Client: A metal-binding cysteine marks this site on bacterial peptide deformylase, the enzyme that strips formyl groups from new proteins.

The target's sequence is MILPVYTYNHPVLRQKATQISDMTDELRSFVENMFETMYNANGIGLAANQVGAGHAVTVIDIGDADEESSSDDGPLVLINPVIEAVSDEELEFEEGCLSLPDFRDIVVRPEAIQVRFFDRDMKEHVRQVEGLLARVMQHEIDHLNGIYFFERLSPIRRTLSQGRLKKIARGDVTTEYPLYSGE

The starting minibinder is RRRRRRRRYRRRLIRRIFELIEELKENKNGEERRIIRARLFRAIRRLRRLNSNDDEDVIYLIF

In silico complex, binder last:
Amino acid sequence: MILPVYTYNHPVLRQKATQISDMTDELRSFVENMFETMYNANGIGLAANQVGAGHAVTVIDIGDADEESSSDDGPLVLINPVIEAVSDEELEFEEGCLSLPDFRDIVVRPEAIQVRFFDRDMKEHVRQVEGLLARVMQHEIDHLNGIYFFERLSPIRRTLSQGRLKKIARGDVTTEYPLYSGE
Amino acid sequence: RRRRRRRRYRRRLIRRIFELIEELKENKNGEERRIIRARLFRAIRRLRRLNSNDDEDVIYLIF
Repeated sequence: MILPVYTYNHPVLRQKATQISDMTDELRSFVENMFETMYNANGIGLAANQVGAGHAVTVIDIGDADEESSSDDGPLVLINPVIEAVSDEELEFEEGCLSLPDFRDIVVRPEAIQVRFFDRDMKEHVRQVEGLLARVMQHEIDHLNGIYFFERLSPIRRTLSQGRLKKIARGDVTTEYPLYSGE
Repeated sequence: RRRRRRRRYRRRLIRRIFELIEELKENKNGEERRIIRARLFRAIRRLRRLNSNDDEDVIYLIF
């Protein structure tokens, strides 16, 4: 099932996610809907609150990205993810977001991270990741903490972004994927 | 340099599309098939954008 994507400034995108203690059949089906929604929207990541749920889960698939360091990790599920460490080295990267249609800007983040998470079978992993995968993980984990990527822009870029953000907040957007249109 | 990277990316997308078609032929689970199909369509749309000569559409990543 393709789920509607929630956009800035809906309150669900500011909510901190609730930890998952058990992968019920309902949550497994929800994760599959998240993947289908992400792929339909041409995204490489999606957090649960972007589709209206408060679960601490994100899905990622960077397999089609045009990056030299792209690995074929295939689809990833991160449940209850926590960034445990970050590199001193930082990189600039242009980010976009399904919840901020047509909004892209340069974000500075650590190049590499150590992340702890559970997979779809609730098996625990601790991984050191770098490059694009680390970038996407940091972006999605921010969503689970109620943080938009524009909060990580330099002060001048954040100031210059306000007009575009206001357009999104009032629903002045067009996408090729379903948006939540709550009355 | 950028043209060489673009050609490698095109080949990788084509390979991915054929792999997903084979996965779809082999998988009998209805929910898994739905996800594989969605993944396949994303790859096809990216390849179409790459072939249109609209460089901005091809290089954008949506997180």

Consultant: Every structure and effect here comes from computation rather than experiment. Two binder helices lie against a largely acidic surface, while the binder's tail reaches toward that cysteine. We compare each mutant with the reference, the best design so far.

Client: Arg16Ile + Arg39Trp: keep or toss, binding-wise?

Consultant: Toss; predicted binding worsens greatly. In the reference, first-helix Arg16 forms salt bridges with target Asp64 and Asp72, and second-helix Arg39 pairs with target Asp61. Hydrophobic replacements cannot supply those charges, a plausible cause, although the mutant has no reliable placement to inspect.

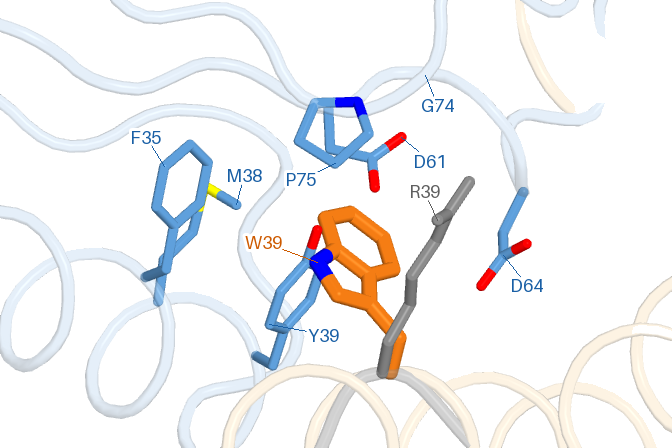
Arg39Trp is laid onto the reference pose near target Tyr39, Asp61 and Pro75, with the old side chain gray, the new one orange and target residues blue. Dashes in these pictures mark polar contacts in a single prediction; a bond that most other predictions lack is treated as absent in the text.

Client: How would you describe the impact of Arg39Phe + Tyr60Arg + Phe63Glu on binding?

Consultant: Strongly negative, the predictions say, and how the mutant sits is unclear. The binder's terminal Phe63 normally nestles among target Ile44, Phe93 and Val136, where burying a carboxylate should be costly. But the Arg39 charge goes too, as does the binder's Tyr60 ring against target Arg104, so blame cannot be assigned.

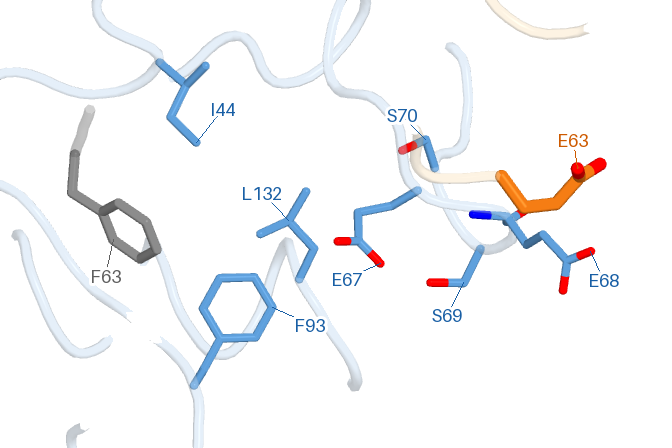
Phe63Glu is laid onto the reference pose, with target Ile44, Phe93 and Leu132.

Client: Rate Leu61Lys as a modification to the binder's binding.

Consultant: Neutral, by prediction, so the reference stands. This tail lysine retains leucine's contacts with target Ile44, Phe93 and Leu132, presumably through its hydrocarbon stem, and adds a salt bridge to target Asp66. Some first-helix contacts disappear, perhaps offsetting the gain.

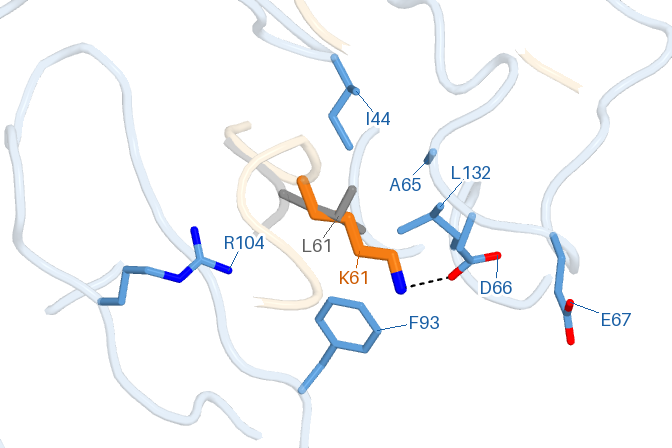
Leu61Lys appears with target Ile44, Asp66, Phe93 and Leu132.

Client: Keep or toss Arg46Thr?

Consultant: Either; predicted binding is about the same, and the arginine stays. From the second helix it hydrogen-bonds to target Asn42 and touches Asp64, whereas the shorter threonine makes no lasting contact. Binder Arg45 picks up a bond to target Asn42, which may compensate.

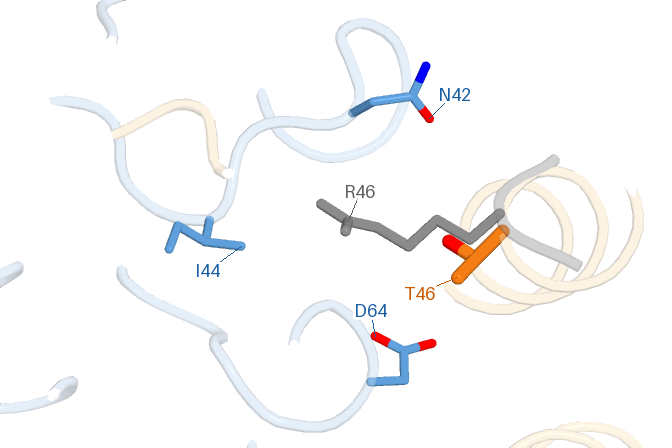
Arg46Thr is shown beside target Asn42, Ile44 and Asp64.

Client: What is the impact of Arg12Tyr + Arg49Lys + Ile62Val?

Consultant: Negative for predicted binding. The tail's Val62 preserves the contacts with target Cys97 and Leu98. First-helix Tyr12 still bonds to the target backbone at Gly63 but no longer at Ala65, and second-helix Lys49 loses arginine's salt bridge to target Glu176. Those losses may matter, though no edit is isolated.

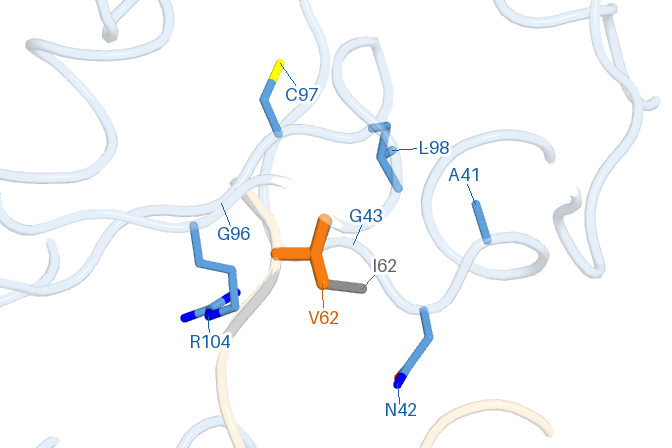
Ile62Val appears with target Gly96, Cys97 and Leu98.

Client: Rate Glu31Ala + Arg34Glu + Arg42Met + Phe63Asp.

Consultant: Very harmful, as modelled, leaving no trustworthy arrangement. On the reference's second helix, Arg34 pairs with target Glu36, and Arg42 with target Asp61 and Asp64. Removing both positive charges and putting an acid in the tail's pocket probably outweighs any relief from removing binder Glu31 beside target Glu32.

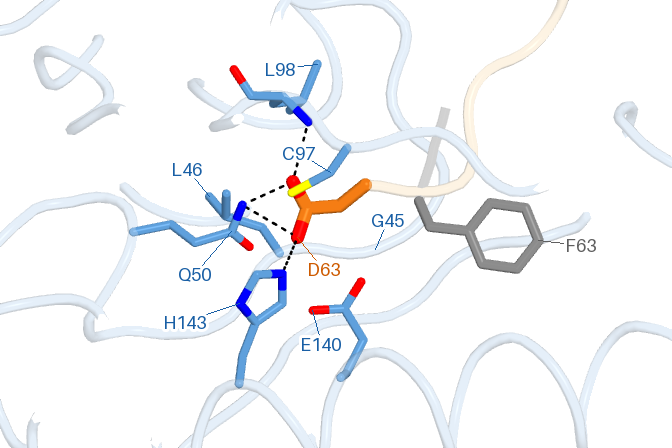
Phe63Asp is drawn with target Gln50, Cys97 and Glu140.

Client: Arg5Ile + Arg16Gly + Arg34Gln + Arg39Ile: keep or toss?

Consultant: Toss; computed binding falls sharply, and no convincing complex emerges. These arginines all form salt bridges in the reference, including first-helix Arg5 with target Asp66. Neutralizing them likely weakens attraction to the acidic surface, and glycine may also loosen the helix.

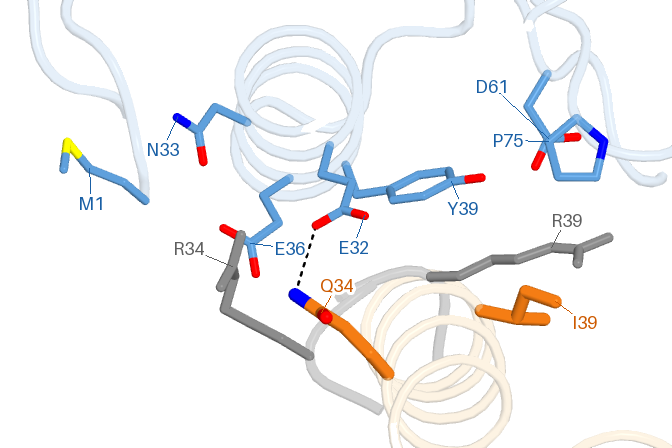
Arg39Ile and Arg34Gln appear with target Glu36, Tyr39 and Asp61.

Client: How would you describe the effect of Ile35Lys + Arg39Leu?

Consultant: Heavily negative in the predictions, with the binder's position unresolved. Second-helix Ile35 ordinarily rests against target Glu32, Phe35 and Glu36. Lysine might suit the acids yet fit poorly against the ring, while leucine cannot replace Arg39's bridge to target Asp61. Either edit could be responsible.

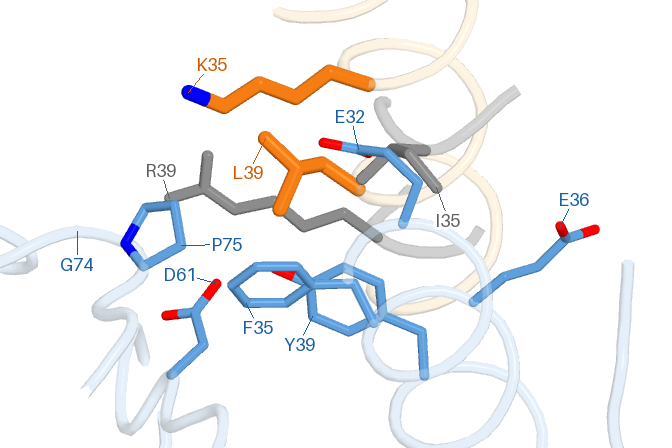
Arg39Leu and Ile35Lys are shown with target Phe35, Tyr39 and Asp61.

Client: How do you rate Arg12Lys + Tyr60Arg + Leu61Lys?

Consultant: Beneficial, by prediction, and this becomes the reference. Lys12 bonds to the target backbone at Gly63, Asp66 and Ser69, where arginine reaches Gly63 and Ala65. Arg60 gains a salt bridge to target Glu94 despite lying against the target's positive Arg104, and Lys61 again pairs with target Asp66. Since Leu61Lys alone is neutral, the gain probably needs at least one of its companions.

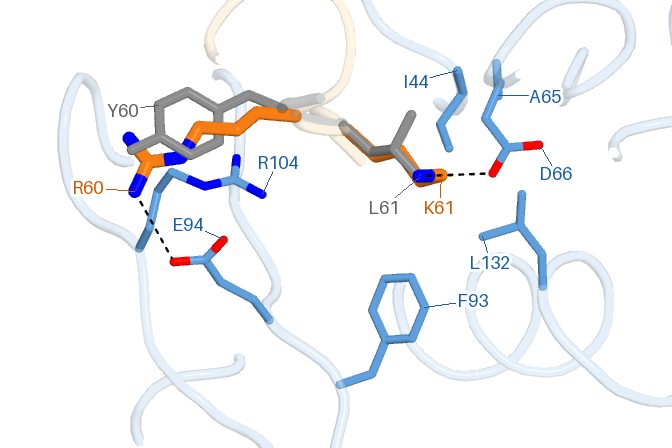
Leu61Lys and Tyr60Arg appear with target Asp66, Glu94 and Arg104.

Client: Keep or toss Glu31Asp + Arg46Pro + Lys61Asn + Phe63Tyr?

Consultant: Toss; expected binding is far poorer, with no dependable structure. Proline may disrupt the second helix, asparagine gives up the charge pairing with target Asp66, and tyrosine brings a hydroxyl into phenylalanine's partly hydrophobic pocket. Asp31 keeps a negative charge on the stretch facing target Glu32. Their shares cannot be separated.

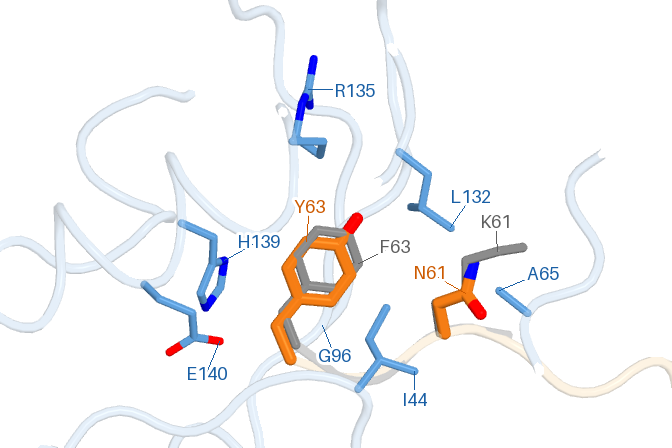
Phe63Tyr and Lys61Asn are drawn with target Ile44, Leu132 and His139.

Client: What impact does Leu13Arg + Arg34Met have?

Consultant: A severely negative one is predicted, and the docking is uncertain. In the reference, first-helix Leu13 only grazes target Asp64, while Arg34 bridges target Glu32 and Glu36 and bonds to Asn33. The binder's net charge is unchanged, which suggests that where an arginine sits matters.

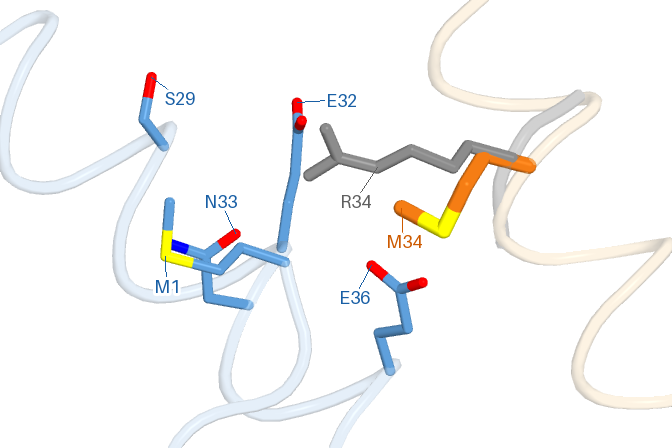
Arg34Met appears with target Glu32, Asn33 and Glu36.

Client: Rate Ile35Val as a modification.

Consultant: Beneficial, as computed, so it joins the reference. Valine keeps isoleucine's contacts with target Glu32 and Phe35 and adds target Tyr39. Nearby, binder Glu31 escapes the like charge of target Glu32 and bonds to Ser29. The smaller side chain may let the helix settle more comfortably.

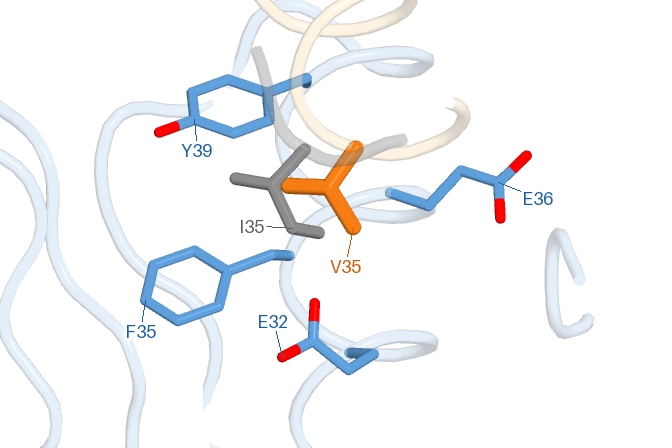
Ile35Val is shown with target Glu32, Phe35 and Tyr39.

Client: Arg16Leu + Asn53Gly: keep or toss?

Consultant: Keep; predicted binding improves, and both edits carry forward. By now Arg16 has lost its original salt bridges and merely brushes the target, whereas leucine rests against target Asp64. Binder loop position 53 makes no sustained contact either way, though glycine might ease a turn. Binder Arg42 even loses its bridge to target Asp61, so the contacts do not readily explain the gain.

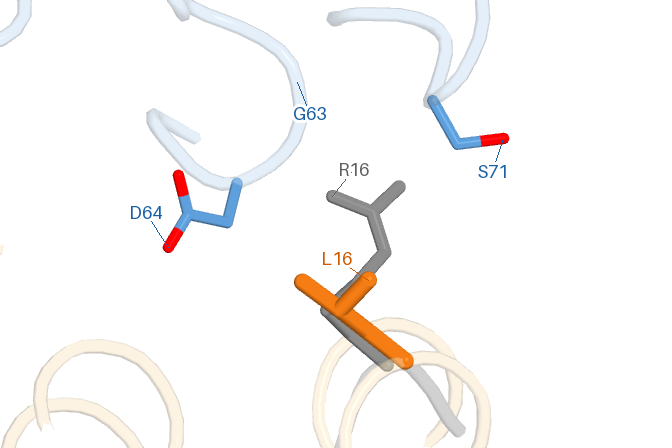
Arg16Leu appears with target Gly63, Asp64 and Ser71.

Client: How would you describe the impact of Glu31Gln + Glu32His + Ile59Leu + Phe63Met?

Consultant: Positive, according to the predictions, making this the reference. Gln31 hydrogen-bonds to target Asn33 as well as Ser29, and His32 bonds to target Glu32, which the old glutamate hardly reaches. Shedding acids opposite an acidic helix plausibly helps. Third-helix Leu59 gains contact with target Asp66, and flexible, nonpolar Met63 reproduces phenylalanine's contacts. Binder Arg60 loses its bridge to target Glu94, and no single edit can claim the improvement.

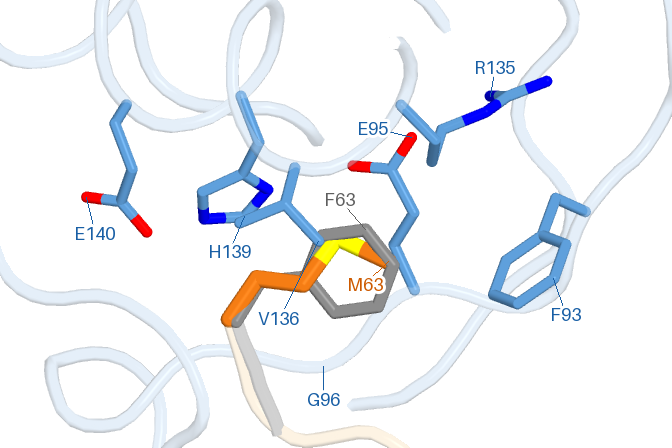
Phe63Met is drawn with target Phe93, Val136 and His139.

Client: Rate Arg46Thr against this reference.

Consultant: Neutral again in the predictions, so it is not adopted. Arginine's bonds to target Asn42 and the Asp64 backbone vanish, and binder Arg45 once more takes up Asn42. The tail loses contacts with target Asp66, while new bonds to the target's Ala65 backbone may restore the balance.

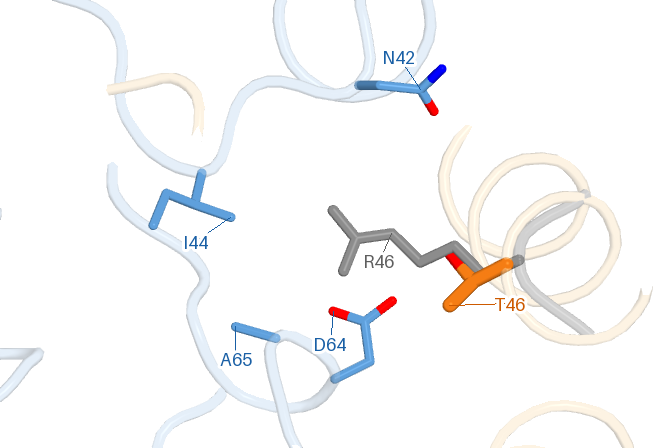
Arg46Thr appears with target Asn42, Asp64 and Ala65.

Client: Keep or toss the binder's Ile44Thr?

Consultant: Toss; modelled binding worsens. Neither side chain at this second-helix position steadily touches the target, but neighbouring Arg45 loses its bond to the backbone of target Tyr39. The effect looks indirect: a smaller, polar residue may weaken the binder's own packing.

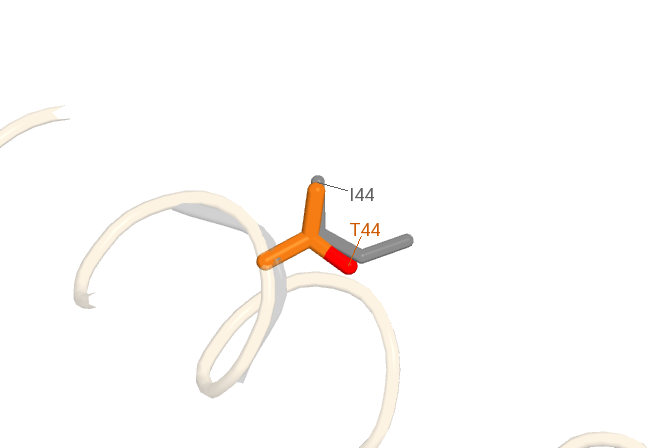
Ile44Thr is shown with no target residue near enough to draw.

Client: Which design comes out best overall?

Consultant: The one carrying Arg12Lys + Arg16Leu + Glu31Gln + Glu32His + Ile35Val + Asn53Gly + Ile59Leu + Tyr60Arg + Leu61Lys + Phe63Met. It is predicted to bind far better than the start, with a confidently modelled interface.

Its sequence is RRRRRRRRYRRKLIRLIFELIEELKENKNGQHRRVIRARLFRAIRRLRRLNSGDDEDVLRKIM

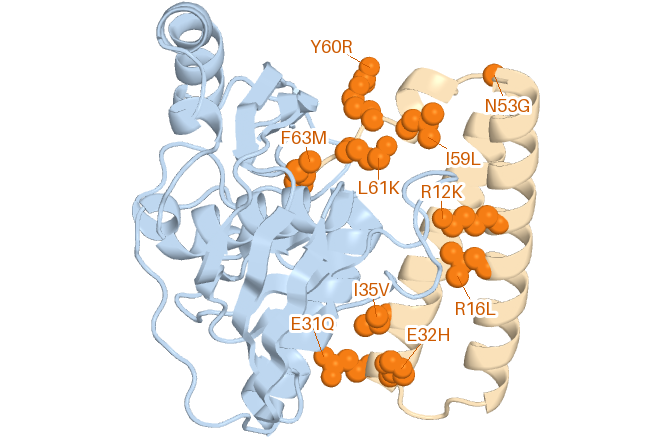
The whole final complex shows the target in pale blue and the binder in pale orange, with side chains that differ from the start as orange spheres.

Client: So what does this target want from a binder?

Consultant: The predictions favor a tail that hydrogen-bonds to the target backbone and fills the cleft with hydrocarbon. That means methionine or phenylalanine at binder position 63, isoleucine at 62 against target Cys97 and Leu98, and leucine or lysine at 61.

On the second helix, they favor arginines at 34, 39 and 42, facing target Glu36, Asp61 and Asp64, although these are only ever replaced alongside other edits. Valine at 35 is the clearest individual gain, and neutral hydrogen-bonding residues appear to suit 31 and 32. On the first helix, the favored design lays Tyr9, Lys12 and Leu16 along the target's acidic loop.

Binder position 46 tolerates threonine, but 44 prefers isoleucine despite making no steady target contact. Above all, the predictions argue against stripping the arginines at 34, 39 and 42, or placing an acid or tyrosine at 63, since every mutant containing such an edit fares far worse.